The target was a response regulator from Desulfobacterales, possibly just one domain of it, and the binder was an antibody Fv. Every effect on binding described here was computed, as was every structure, and none was measured.

Target sequence: MRLNLLIVESDNFFRKNLARRLPDEKNWRVLFAGHLIEAIKIVKRENIDVVLLGLKDLKKEGLMILKEVKNIRPLTEIITINSSDQIDLSIEGMKLGAFDDFIVPFDLESLVRRIREAHQKKKRLKKQKR

Starting Fv: VH: EVQLQQSGAELVKPGASVKLSCTASGFTITNYYMHWVKQRPEQGLEWIGRINPSNGKTKYDPKFQGKATITADTSSNSAYLQLSSLTSEDTAVYYCSRSAQFQPPDYWGQGTLVTVSA VL: DIQMTQSPSSLSASLGGKVTITCKASQDIKELLAWYQHKPGKGPRLLIHYASRLQPGIPSRFSGSGSGRDYSFSISNLEPEDIATYYCLQDYKGYTFGGGTKLEIK

Predicted complex (target, then binder):
Amino acid sequence: MRLNLLIVESDNFFRKNLARRLPDEKNWRVLFAGHLIEAIKIVKRENIDVVLLGLKDLKKEGLMILKEVKNIRPLTEIITINSSDQIDLSIEGMKLGAFDDFIVPFDLESLVRRIREAHQKKKRLKKQKR
Amino acid sequence: EVQLQQSGAELVKPGASVKLSCTASGFTITNYYMHWVKQRPEQGLEWIGRINPSNGKTKYDPKFQGKATITADTSSNSAYLQLSSLTSEDTAVYYCSRSAQFQPPDYWGQGTLVTVSA
Amino acid sequence: DIQMTQSPSSLSASLGGKVTITCKASQDIKELLAWYQHKPGKGPRLLIHYASRLQPGIPSRFSGSGSGRDYSFSISNLEPEDIATYYCLQDYKGYTFGGGTKLEIK
Repeated sequence: MRLNLLIVESDNFFRKNLARRLPDEKNWRVLFAGHLIEAIKIVKRENIDVVLLGLKDLKKEGLMILKEVKNIRPLTEIITINSSDQIDLSIEGMKLGAFDDFIVPFDLESLVRRIREAHQKKKRLKKQKR
Repeated sequence: EVQLQQSGAELVKPGASVKLSCTASGFTITNYYMHWVKQRPEQGLEWIGRINPSNGKTKYDPKFQGKATITADTSSNSAYLQLSSLTSEDTAVYYCSRSAQFQPPDYWGQGTLVTVSA
Repeated sequence: DIQMTQSPSSLSASLGGKVTITCKASQDIKELLAWYQHKPGKGPRLLIHYASRLQPGIPSRFSGSGSGRDYSFSISNLEPEDIATYYCLQDYKGYTFGGGTKLEIK
């Protein structure tokens, strides 16, 4: 029961810090992308369960990534991470089908809980759509 | 320019309470964690706790549970530290600071001396 | 709870010289370590984060390195303004300062 997690974030420091703070669990496989082309290649190649999508620096490109991921893998759940000065991107992301949105600063334990919930939702929907 | 301006020195009696303030300029506190740090005379720095001003959630070092209460007021762009049931062990300089998500504190206030004396 | 052991507690060095300060964590802190300069009457000043990354505006004579549990911080070409107490801080899990190192210049 492996969780395939893709972190899409162009801010290298934020991405590394986030990845280092995630649970050190054997059943989590963490993959990385910085931009649209790389993210889409990974989503096509890998069975990604959950995407963490940083909107802070990606902005409109982040929304394009969200849209394309949902088109390619409708059951993949996407959690967006944003700053409070760009709330319109968060609203649009939710309209495009994001599972949840986090505004920095946020509690890491809350993000981890929503990652697990997104994974469980995907597993439930996968059973129903067979 | 990012600045954190702390309230002035306090001379207080044992058993009393005190509330220290930290007012931010050059940034909006709802975009950061706000921290409080203690330094007793001739001692090192001790982290007290932090607040997320956007939702009021706090975290404290266990040593300060029940001693310290951290609050924030977004309308005044300020964070506060309340210390209760003061003893001589609370005599210290108290610093406020901010940090972005997953980053260490980057800007600090000038410190506030609290002296607890009978 | 992560403990940070900082060494030495004090040291004295000559102008133009080099000093090295160490911090050892009780567990792997994933390079999530910062170094601060603290002078009396002022708030601490962040010098280095992520073990080795200089803050903007900090002179390159300050440096940091390390991984896992073992971290070091160096000041080269010591100047009179470097008289201060230096602290490491881990922020991997909670927040723990090292005990501090008081630097004097002869």

The site combined a helical face, running from F13 to R21, with the stretch from I103 to E109 and the outlying loop residues D24, S84 and D85. Numbering is sequential along each chain, and residues without a heavy-chain or light-chain label belong to the target. Each variant was compared with its parent, the best design up to then.

The first variant combined heavy-chain Y33L with light-chain R53V+D91Y. Heavy-chain Y33 had rested on P105 and hydrogen-bonded to the F106 backbone, while light-chain R53 touched F13 and light-chain D91 held R21 by a salt bridge and a backbone hydrogen bond. Predicted affinity decreased sharply. No reliable pose emerged, so the contacts could not explain the loss.

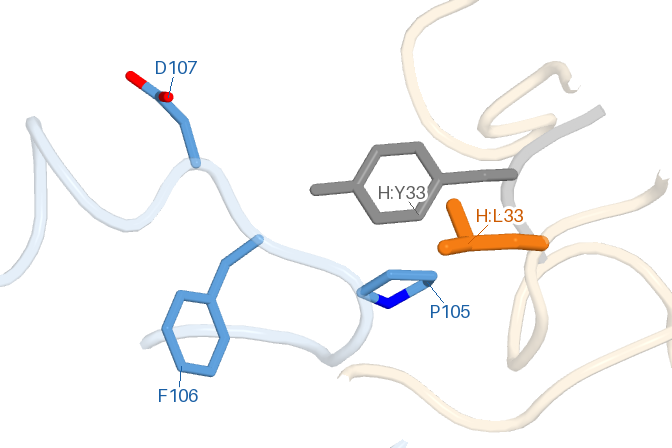
Heavy-chain Y33L is shown near P105, F106 and D107, with the old side chain gray, the new one orange and target residues blue. Throughout, dashed lines are the polar contacts of just the one model drawn; some don't hold up in repeat predictions, and the text doesn't count them.

Light-chain D91G, alone, removed the same acidic partner of R21 from CDR-L3. It was predicted to impair binding. The glycine made no lasting target contact and the pose changed, suggesting that the salt bridge had helped position the Fv.

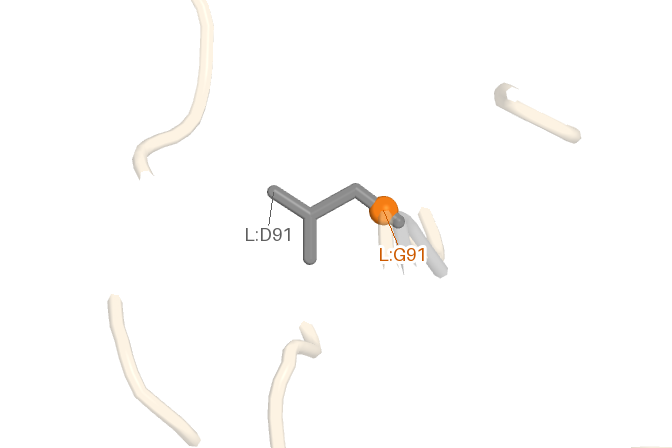
Light-chain D91G is shown with the old binder laid onto the new pose, with no target residue near enough to draw.

Light-chain E31Y+Y92H replaced a salt bridge to R20 and a residue whose backbone hydrogen-bonded to R21. Predicted affinity fell. The new tyrosine lay against R20, and the histidine only grazed both arginines. Packing was probably a poor substitute for charge pairing, though neither mutation was tested alone.

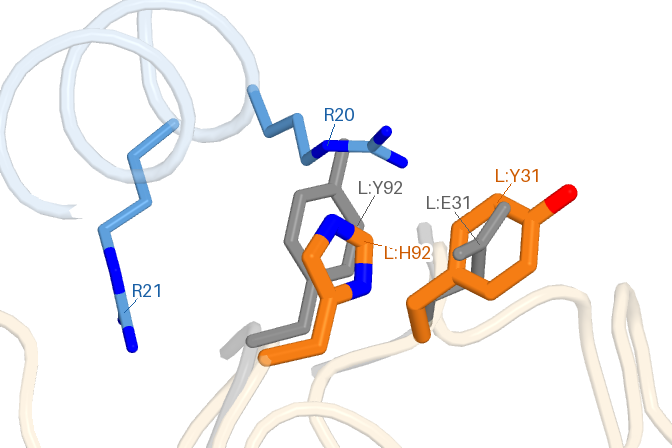
Light-chain E31Y+Y92H is shown beside R20 and R21.

Heavy-chain N52S+Q101N+F102I altered CDR-H2 and CDR-H3. Heavy-chain N52 had hydrogen-bonded to the P105 backbone. Heavy-chain Q101 lay against F14, V104, P105 and F106, bonding to the F106 backbone, and heavy-chain F102 nestled among F14, N17, L18, R21, F106 and L108. The variant was predicted to impair binding severely. The serine lost the hydrogen bond, the asparagine lost F14, and the isoleucine lost F106 and L108. The smaller side chains apparently underfilled the site.

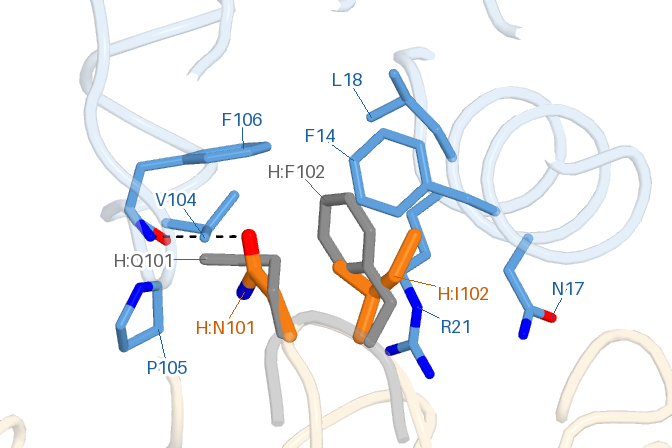
Heavy-chain Q101N+F102I is shown with F14, N17, L18, R21 and V104 to F106.

Heavy-chain Q101S, at the residue spanning F14 and F106, came with light-chain R53K, at the CDR-L2 contact with F13. A large decrease in predicted affinity followed. The lysine still touched F13, but the serine retained only V104 and P105. New heavy-chain bonds to D107 seemingly could not compensate.

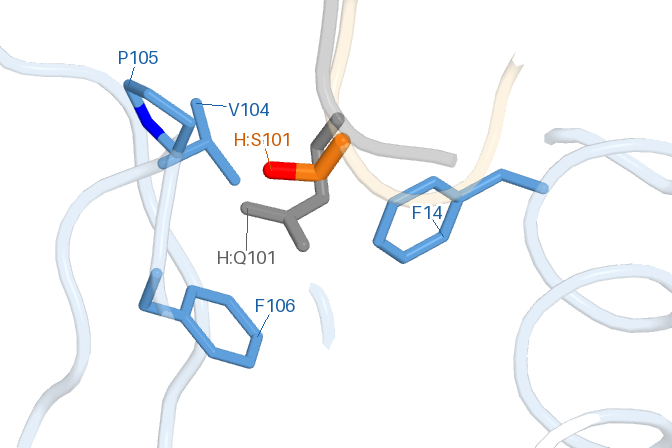
Heavy-chain Q101S is shown with F14, V104, P105 and F106.

Light-chain L32F+Y92N changed a leucine resting on R21 and the tyrosine whose backbone bonded to it. Predicted affinity was essentially unchanged, and the parent stayed. The phenylalanine also reached N17 and R20, and the asparagine kept the backbone bond. Any gain may have been offset by light-chain R53 sitting close to the like-charged K16.

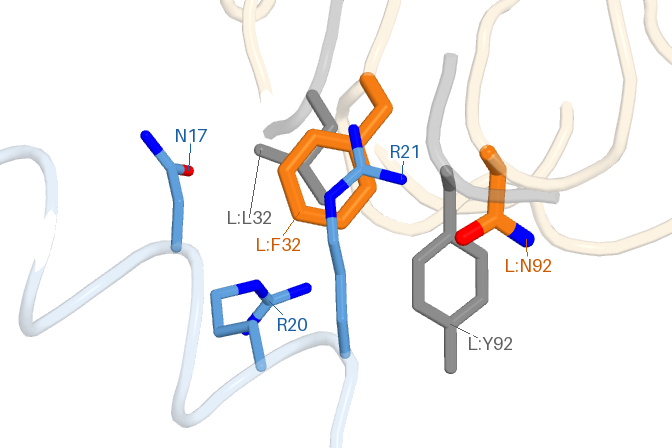
Light-chain L32F+Y92N is shown beside N17, R20 and R21.

Heavy-chain S54K was paired with light-chain Y50L. The serine had no persistent contact, whereas the tyrosine touched F13 and R20 and hydrogen-bonded to the latter. Predicted affinity increased, making this variant the parent. The lysine reached I103, and the leucine settled against F13 and N17. Either the longer reach or the nonpolar fit at F13 could have been responsible.

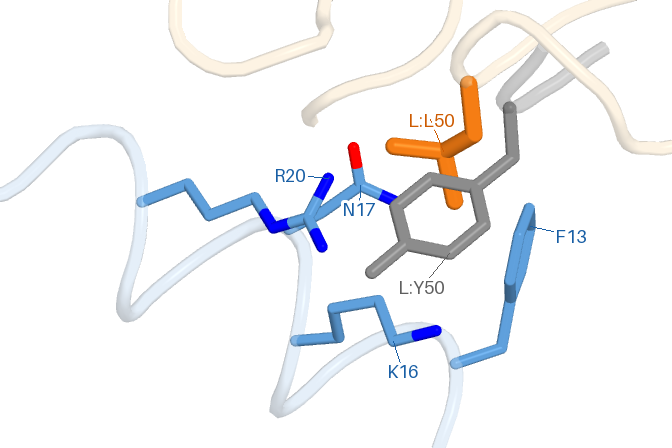
Light-chain Y50L is shown with F13, K16, N17 and R20.

Light-chain R53I, alone, replaced the arginine lying on F13. It was predicted to improve binding and was carried forward. The isoleucine kept that contact, and light-chain L32 gained one with N17. An uncharged side chain plausibly suited an aromatic partner with K16 nearby.

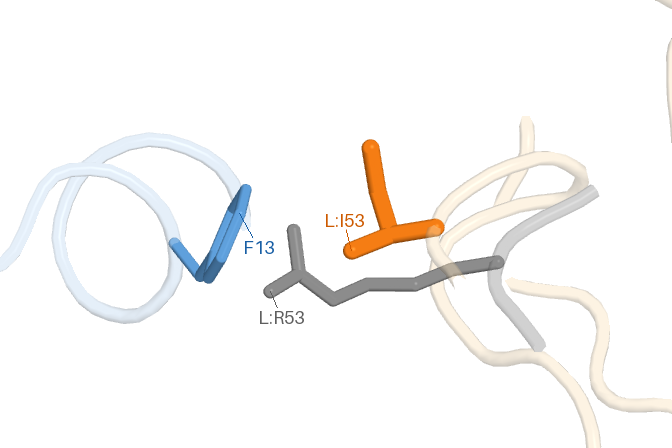
Light-chain R53I is shown against F13.

Heavy-chain Y32W came with light-chain K30M+L32E. The tyrosine had only brushed P105. In this parent the lysine contacted R20 and formed a salt bridge with D24, and the leucine lay against N17, R20 and R21. Predicted affinity dropped steeply. The tryptophan stayed peripheral, and although the glutamate paired with both arginines, the D24 bridge vanished and heavy-chain F102 lost L108. The new charge pairs may not have repaid those losses.

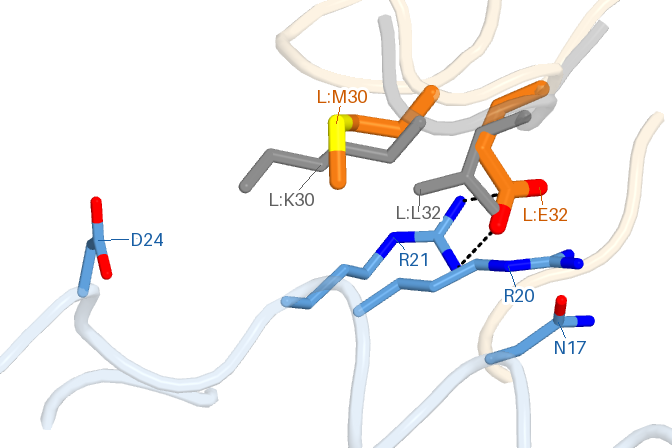
Light-chain K30M+L32E is shown with N17, R20, R21 and D24.

Heavy-chain K54Y+F102N was combined with light-chain L50F. The lysine had hydrogen-bonded to the backbone from I103 to P105, the phenylalanine bridged the helix and F106, and the leucine touched F13 and N17. This was predicted to impair binding greatly. The tyrosine traded those bonds for packing on S84 and I103, and the new phenylalanine left F13 for R20. The asparagine kept only N17 and R21, probably leaving the hydrophobic patch uncovered.

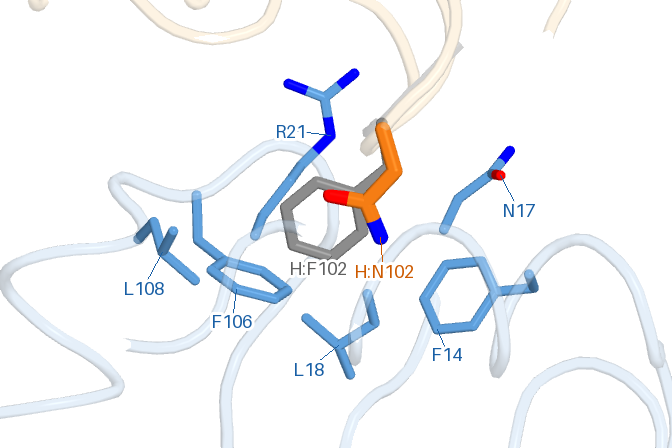
Heavy-chain F102N is shown with F14, N17, L18, R21, F106 and L108.

Heavy-chain Q101S then appeared alone, again replacing the glutamine that covered F14 and V104 to F106. Predicted affinity decreased. The serine hardly reached those residues and lost the F106 backbone bond, suggesting that the glutamine's length and amide both mattered.

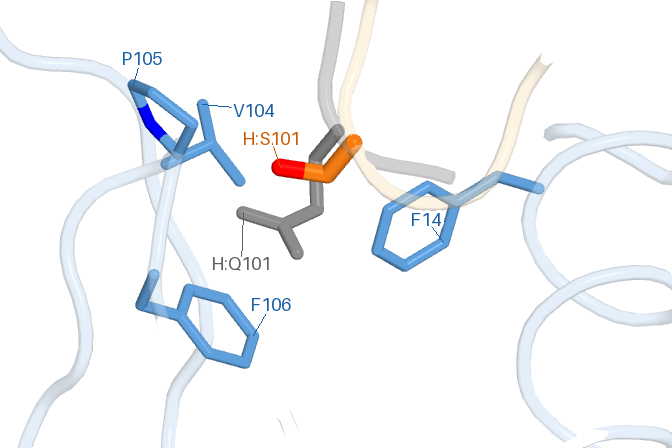
Heavy-chain Q101S is shown beside F14, V104, P105 and F106.

Light-chain L32Y put a tyrosine where leucine had met N17, R20 and R21. The prediction was for impaired binding. The tyrosine kept those contacts and hydrogen-bonded to N17, but heavy-chain F102 lost L108 and its backbone bond to R21. Since phenylalanine had been tolerated in an earlier pair, the hydroxyl may have disturbed the fit more than the ring did.

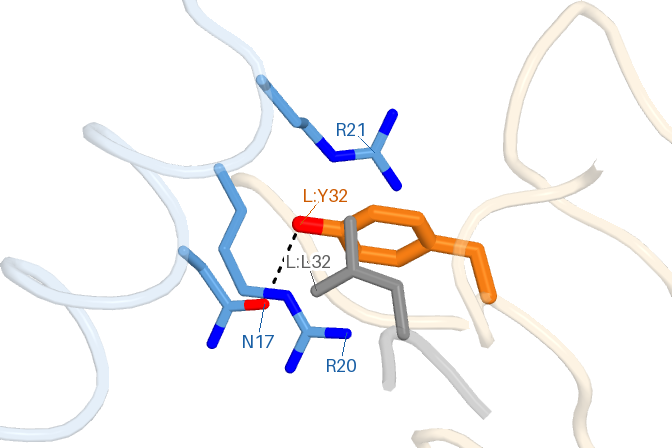
Light-chain L32Y is shown with N17, R20 and R21.

Heavy-chain N31K+Y33V was joined by light-chain I53F. The asparagine had hydrogen-bonded to S84, the tyrosine engaged P105 and the F106 backbone, and the isoleucine touched F13. Predicted affinity rose, and this became the parent. The lysine formed a salt bridge with D85, the valine kept P105 without the hydrogen bond, and the phenylalanine lay on F13. The charge pair and aromatic contact were plausible contributors, but neither was isolated.

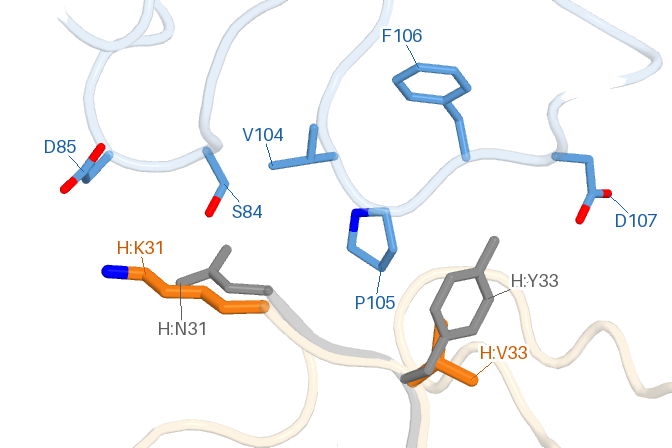
Heavy-chain N31K+Y33V is shown with S84, D85 and V104 to D107.

Heavy-chain N52F+F102R replaced the hydrogen-bonding partner of the P105 backbone and the ring between the helix and F106. Predicted affinity decreased drastically. The complex had no dependable pose to interpret, although an arginine would likely have been ill suited to a hydrophobic patch bordered by R21.

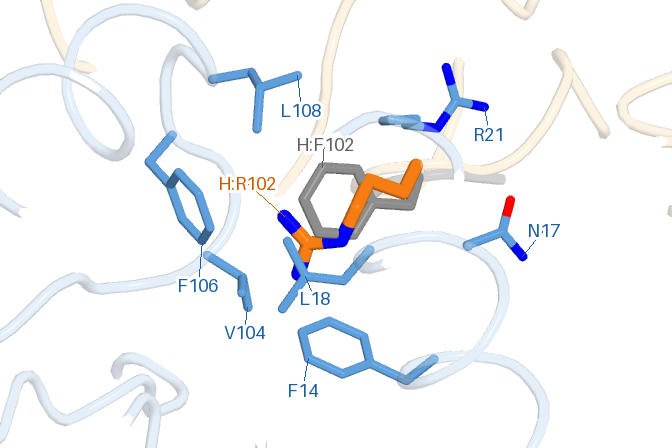
Heavy-chain F102R is shown with F14, N17, L18, R21, V104, F106 and L108.

The best design overall carried heavy-chain N31K+Y33V+S54K and light-chain Y50L+R53F. Its interface was modelled with confidence, and its predicted binding was far better than at the start.

Final Fv: VH: EVQLQQSGAELVKPGASVKLSCTASGFTITKYVMHWVKQRPEQGLEWIGRINPKNGKTKYDPKFQGKATITADTSSNSAYLQLSSLTSEDTAVYYCSRSAQFQPPDYWGQGTLVTVSA VL: DIQMTQSPSSLSASLGGKVTITCKASQDIKELLAWYQHKPGKGPRLLIHLASFLQPGIPSRFSGSGSGRDYSFSISNLEPEDIATYYCLQDYKGYTFGGGTKLEIK

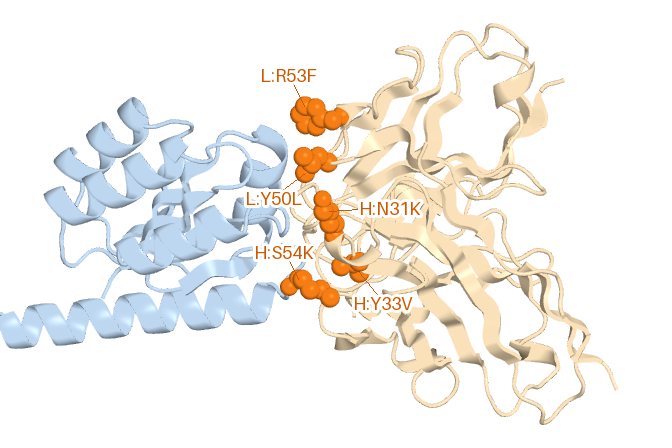
The final complex is shown with the target pale blue, the binder pale orange and the side chains that differ from the start as orange spheres.

For this target, the predictions favored a core of heavy-chain F102, an aromatic ring against F14, L18, F106 and L108, and heavy-chain Q101, an amide long enough to reach the F106 backbone. They also favored nonpolar side chains facing F13, with leucine at light-chain 50 and isoleucine or phenylalanine at 53. Around these lay complementary charges: light-chain D91 for R21, light-chain E31 for R20, light-chain K30 for D24, and heavy-chain K31, K57 and K59 for D85, D107 and E109. Heavy-chain N52 and K54 supplied hydrogen bonds to the target backbone. Single mutations supported the choices at heavy-chain 101 and light-chain 32, 53 and 91, while the rest relied on combined mutations or modelled contacts. The predictions argued against shortening heavy-chain Q101, replacing heavy-chain F102 with a smaller or polar residue, removing the acids facing R20 and R21, or exchanging light-chain L32 for tyrosine.